Biochemist: What surface does this minibinder cover on its target, a bacterial DUF4258 domain-containing protein?

The target sequence is: MTDRPIRLTLHALTKLSVLRDHGFALERSLVEQTVRLPERVLAGHGGRWVAQGPLDDERVLRVVYEETIDEIVVVTFYPGKRSRYE

The 91-residue starting binder is: QSFRSYLRMARPLVKAMELMYGVELSDEKVERYVKRIAKKLRRVYKKKVEEEGESRLDVFLDIIEALSEVTEEELSPEEAVEAFAEALDKQ

Structural biologist: It covers a target helix, the neighbouring strands and a stretch near the C terminus, a surface that mixes hydrophobic and positively charged side chains. The binder meets it with its first and third helices. All structures and binding outcomes here are computed, not measured.

Biochemist: Let's compare each candidate with the best design so far, the parent. I have p.Ala16Ile + p.Leu61Trp. Binder Ala16, in helix 1, makes a backbone hydrogen bond to target His11, and Leu61, in helix 3, rests against target Phe24 and Arg59. If built, would this candidate beat the parent?

Structural biologist: Probably not; it is predicted to fall far short. No reliable binding arrangement emerges. Tryptophan may be too bulky, or beta-branched isoleucine may sit poorly in the helix, but their effects can't be separated here.

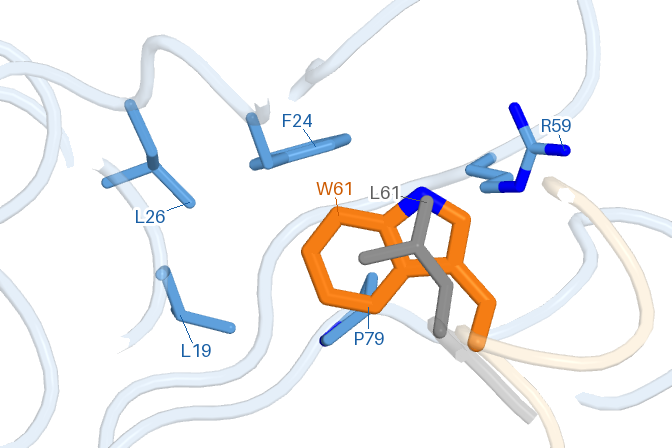
The p.Leu61Trp site, with the old side chain gray, the new one orange, and target residues including Phe24 and Arg59 blue. In every panel, a dashed line is a polar contact in that particular model; the text goes by what most predictions agree on, which may be fewer bonds.

Biochemist: Binder Glu72, in helix 3, lies against target Val64. Would p.Glu72Gln be a gain or a loss for binding?

Structural biologist: A predicted gain, and it becomes the parent. Glutamine only grazes target His45, Val64 and Tyr78, so tighter packing is an unlikely explanation. The benefit may come from removing a charge beside a hydrophobic residue, since stripping water from a carboxylate is costly.

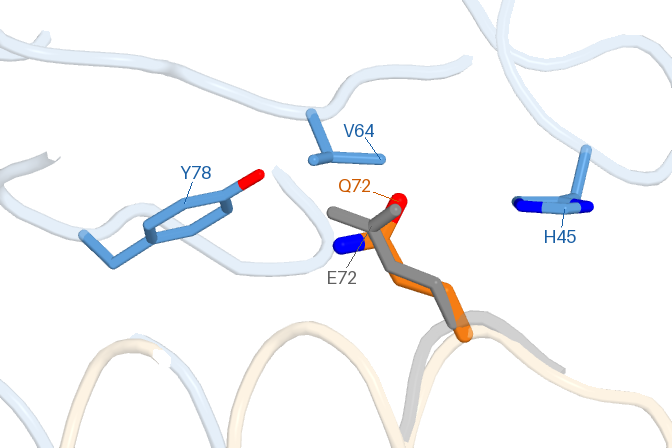
The p.Glu72Gln site with target His45, Val64 and Tyr78.

Biochemist: Next door, binder Thr71 has no lasting contact with the target. Would p.Thr71Leu make a stronger or a weaker candidate?

Structural biologist: Weaker, the prediction suggests, so threonine stays. Leucine doesn't engage the target either. Elsewhere, binder Glu65 gains a salt bridge to target Arg59, while binder Ala16 loses its hydrogen bond to target His11. The helices may shift a little, though no local contact explains the result.

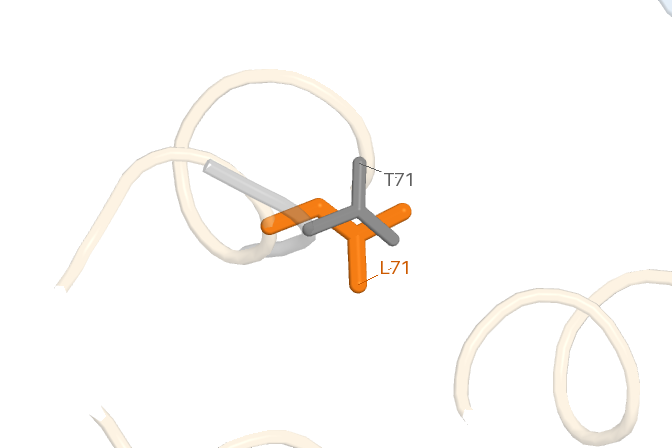
The p.Thr71Leu site, with no target residue near enough to draw.

Biochemist: Binder Asp62, in helix 3, forms a salt bridge with target Arg59. Quick check on p.Asp62Leu: gain, loss, or wash?

Structural biologist: A large computed loss, with no dependable placement of the binder. Leucine cannot pair with arginine's positive charge, so the edit probably removes an important electrostatic anchor.

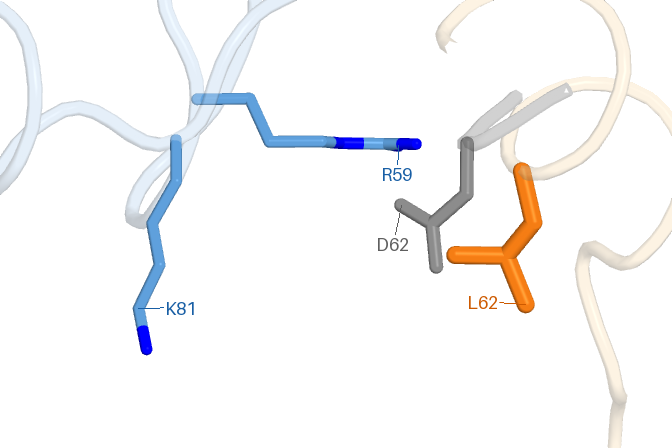
The p.Asp62Leu site with target Arg59 and Lys81.

Biochemist: Binder Glu73, late in helix 3, only brushes target His45. Is p.Glu73Phe likely to hurt the interaction?

Structural biologist: Yes, it is predicted to hurt badly, and the bound arrangement becomes uncertain. That faint original contact doesn't explain so large an effect. Perhaps a big aromatic ring is a poor substitute for a polar group at the interface edge.

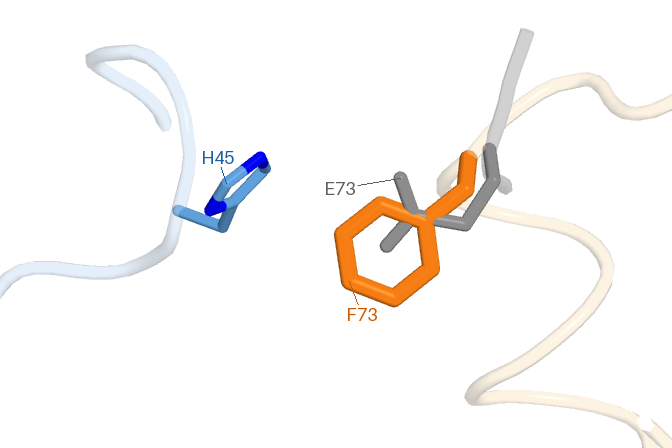
The p.Glu73Phe site with target His45, the old binder overlaid on the new pose.

Biochemist: Binder Phe60, in helix 3, nestles against target Val18, Leu19 and His22. Sort p.Phe60Leu into a bin: stronger binder, weaker binder, or no change.

Structural biologist: Weaker binder, by a wide predicted margin, and without a trustworthy docking position. Leucine is still hydrophobic, but it is smaller and lacks the flat ring. This patch of the target helix seems to need phenylalanine's reach and shape.

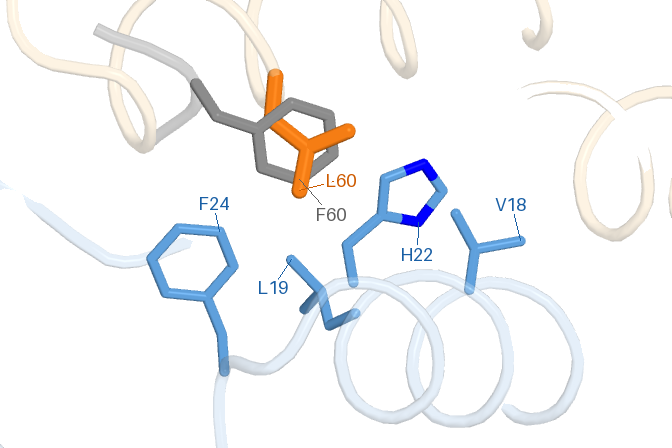
The p.Phe60Leu site with target Val18, Leu19, His22 and Phe24.

Biochemist: Binder Glu65, midway along helix 3, touches target Tyr78, Gly80 and Tyr85, with a salt bridge to Arg84 and a hydrogen bond to Tyr85. If built, would p.Glu65Val outdo the parent?

Structural biologist: Probably not; its modelled binding is far poorer, with no convincing complex. Valine's side chain can make neither polar interaction, and its branching is unfavorable in a helix. Either could contribute.

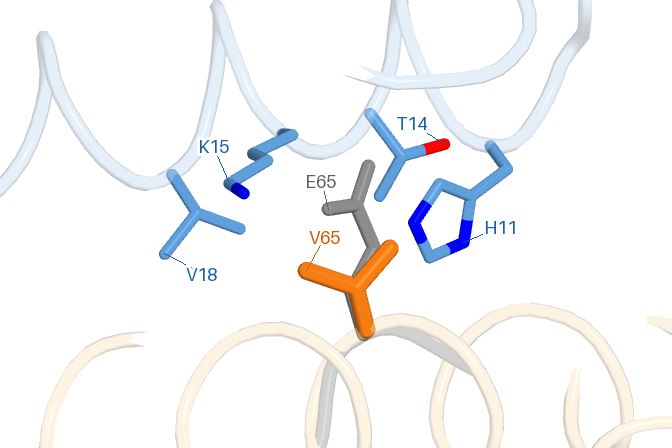
The p.Glu65Val site with target His11, Thr14, Lys15 and Val18, the old binder overlaid on the new pose.

Biochemist: With p.Glu65Asp, the binder keeps the negative charge that pairs with target Arg84. Would that be a gain or a loss?

Structural biologist: A heavy loss in the prediction, again leaving the binder's position unresolved. Aspartate is one methylene shorter, which suggests that charge alone is insufficient. The carboxylate probably has to reach target Arg84 and Tyr85 together.

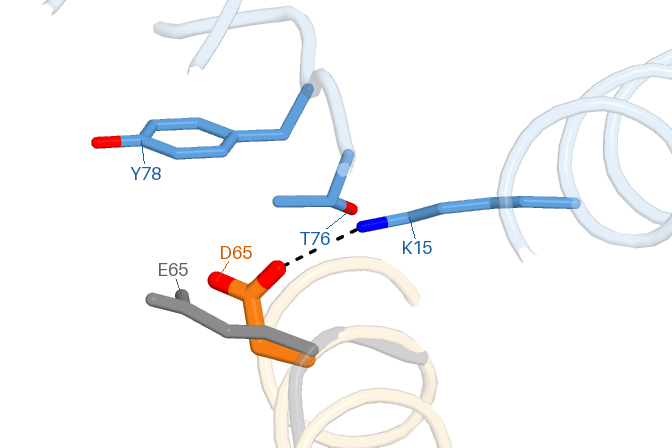
The p.Glu65Asp site with target Lys15, Thr76 and Tyr78, the old binder overlaid on the new pose.

Biochemist: And p.Glu65Arg puts a long, positive side chain where the binder meets target Arg84 and Tyr85. A stronger or a weaker candidate?

Structural biologist: Much weaker, as modelled, with no well-defined interface. Arginine has length, but would probably repel target Arg84. Together, the three replacements suggest that this position needs both glutamate's charge and its reach.

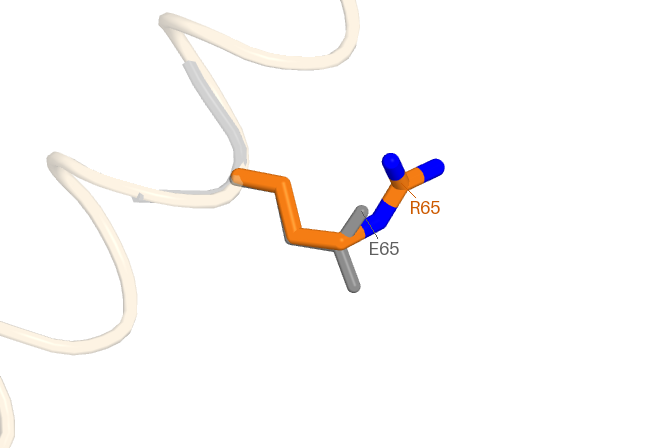
The p.Glu65Arg site, the old binder overlaid on the new pose, with no target residue near enough to draw.

Biochemist: Back to binder Leu61, which leans on target Phe24 and Arg59. Is p.Leu61Asp a gain, a loss, or a wash?

Structural biologist: A steep predicted loss, and the binder finds no credible seat. An arginine nearby doesn't guarantee that an acid will fit. Leucine probably covers the target's aromatic ring and the hydrocarbon part of its arginine, whereas aspartate would bury a charge there.

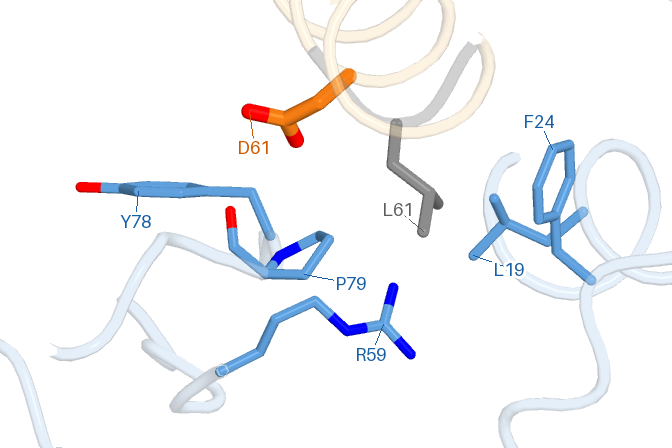
The p.Leu61Asp site with target Leu19, Phe24, Arg59, Tyr78 and Pro79.

Biochemist: The parent's Gln72 lightly touches target His45, Val64 and Tyr78. Is p.Gln72Leu likely to hurt?

Structural biologist: No, it is expected to help, and this candidate becomes the parent. Leucine settles against target Val64. The progression from charged glutamate through neutral glutamine to hydrophobic leucine suggests that this part of the target's strands prefers a nonpolar partner.

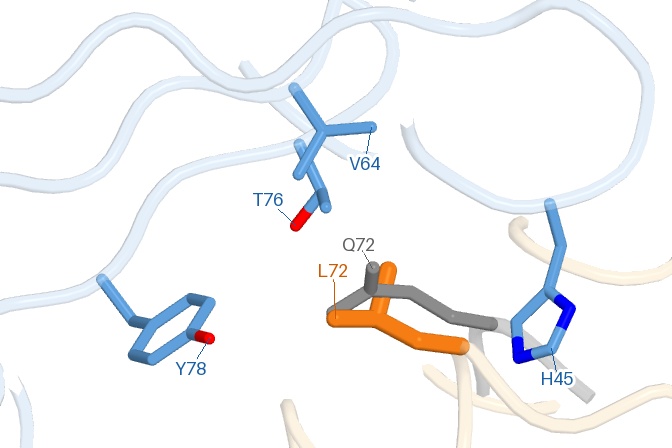
The p.Gln72Leu site with target His45, Val64, Thr76 and Tyr78.

Biochemist: Binder Ser68, in helix 3, hydrogen-bonds to target Lys15 and sits against target Tyr78. Where does p.Ser68Tyr go: stronger binder, weaker binder, or no change?

Structural biologist: A far weaker binder by prediction, with no reliable fit. Tyrosine keeps a hydroxyl but carries it much farther out. Its ring probably has no room where the helix runs close to the target.

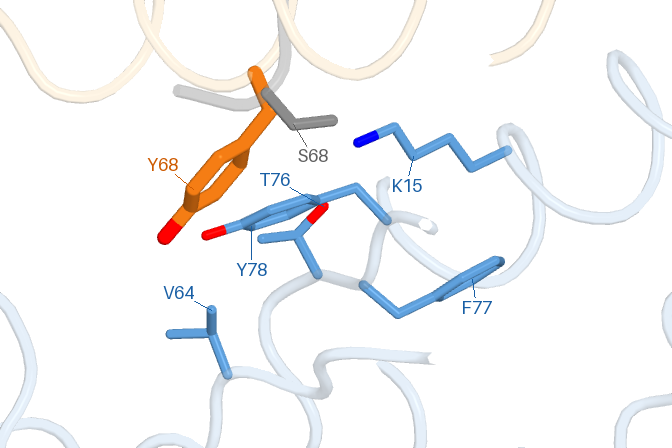
The p.Ser68Tyr site with target Lys15, Val64, Thr76, Phe77 and Tyr78.

Biochemist: Consider p.Ala16Leu + p.Leu75Pro. Binder Ala16 has its backbone hydrogen bond to target His11, while binder Leu75, in a loop, makes no persistent target contact. If built, would this beat the parent?

Structural biologist: Most likely, yes, the prediction says, and both edits carry forward. Binder Leu16 keeps the hydrogen bond and lies across target His11, Thr14, Lys15 and Val18, while Pro75 doesn't engage the target. Binder Leu72 also reaches target Thr76, though binder Met9, Phe60 and Glu69 lose packing against target His22, Leu19 and Tyr78, respectively. Fuller coverage of the target helix is a plausible reason, but proline may also stiffen the loop, so neither edit gets sole credit.

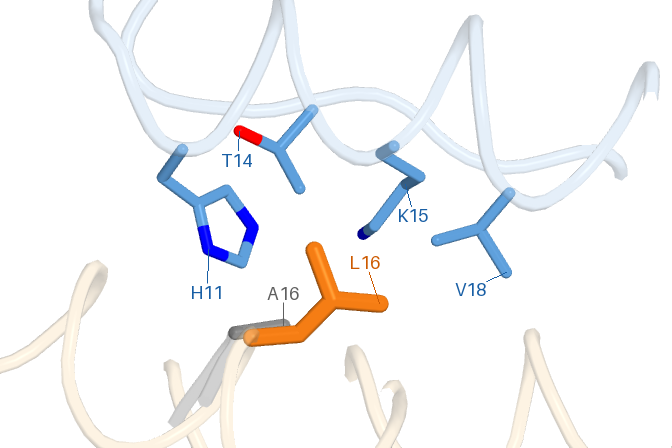
The p.Ala16Leu site with target His11, Thr14, Lys15 and Val18.

Biochemist: In this parent, Leu61 contacts target Phe24 and Arg59, and Asp62 forms salt bridges to target Arg59 and Lys81. Would p.Leu61Tyr + p.Asp62Glu be a gain or a loss?

Structural biologist: A computed loss, so the parent stands. Tyrosine keeps leucine's partners and adds target Pro79, but binder Glu62 holds no stable contact. Binder Asp58 loses its backbone hydrogen bond to target Arg59, and binder Glu65 loses contact with target Gly80 and a hydrogen bond to the backbone of target Lys81. Binder Pro12 and Phe60 gain packing against target Val18 and Leu19, respectively. The lost polar interactions probably outweigh the added packing, although either edit could be responsible.

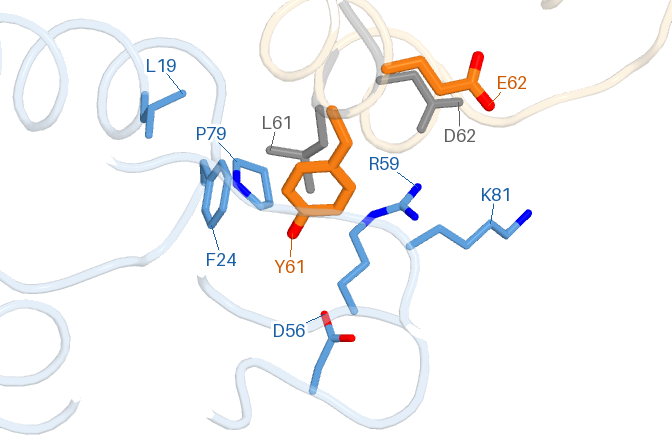
The p.Leu61Tyr + p.Asp62Glu sites with target residues including Phe24, Arg59, Pro79 and Lys81.

Biochemist: In helix 3, binder Asp58 has a salt bridge and a backbone hydrogen bond to target Arg59. Binder Glu69 pairs with target Arg84 and hydrogen-bonds to target Tyr85. Is p.Asp58Trp + p.Glu69Trp stronger or weaker?

Structural biologist: Neither; its predicted binding is about equivalent, and the parent stays. Binder Trp58 keeps the backbone bond and touches target Glu58. Binder Trp69 lies against target Tyr78, Arg84 and Tyr85, still hydrogen-bonding to Tyr85, and binder Glu65 gains packing against that same tyrosine. The added surface may offset the lost salt bridges.

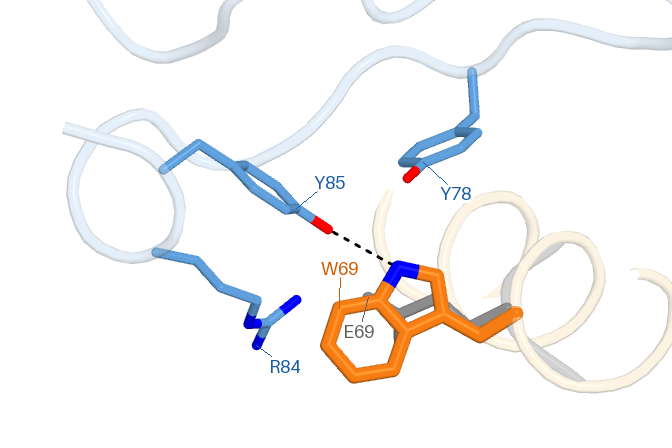
The p.Glu69Trp site with target Tyr78, Arg84 and Tyr85.

Biochemist: Binder Asp58 has those same links to target Arg59, and binder Glu73 now has no consistent target contact. Is p.Asp58Gln + p.Glu73Asn a gain, a loss, or a wash?

Structural biologist: A wash, as computed, so neither edit is kept. Binder Gln58 retains the backbone bond and replaces the salt bridge with a hydrogen bond to target Arg59. Binder Asn73 skims target His45, and binder Glu65 gains a salt bridge to target Arg59. The two removed charges seem dispensable here, though opposing effects could cancel.

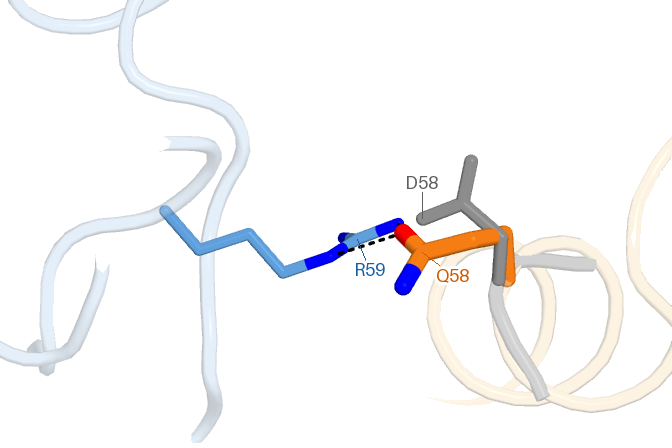
The p.Asp58Gln site with target Arg59.

Biochemist: Which candidate comes out best overall?

Structural biologist: The one carrying p.Ala16Leu + p.Glu72Leu + p.Leu75Pro relative to the start. Its predicted binding is far better than the starting binder's, and its interface is modelled with confidence.

Its sequence is: QSFRSYLRMARPLVKLMELMYGVELSDEKVERYVKRIAKKLRRVYKKKVEEEGESRLDVFLDIIEALSEVTLEEPSPEEAVEAFAEALDKQ

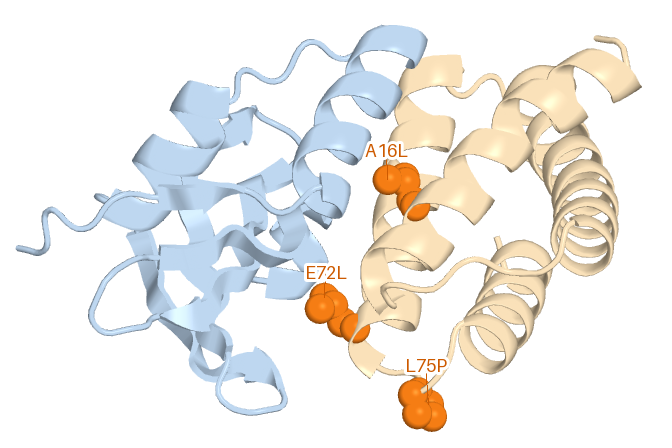
The whole final complex, with the target pale blue, the binder pale orange, and side chains that differ from the start as orange spheres.

Biochemist: So what does this target want from a binder?

Structural biologist: The predictions favor hydrophobic coverage beside precisely placed acids. In helix 1, binder Leu16, Leu19 and Met20 cover the area around target His11. In helix 3, the predictions favor aromatic Phe60 against target Val18 and His22, Leu61 against target Phe24, and nonpolar Leu72 against target Val64 and Thr76.

For polar contacts, they favor binder Asp62 facing target Arg59 and Lys81, binder Glu65 reaching target Arg84 and Tyr85, and a small Ser68 bonding to target Lys15. Binder positions 58 and 69 look more tolerant, at least in paired edits that preserve hydrogen bonding.

They argue against shortening, neutralizing or reversing the binder's acid at 65, removing the acid at 62 or the ring at 60, and putting an acid at 61. They also disfavor bulky aromatics at 68 and 73, and leucine at 71, even though that position has no lasting target contact.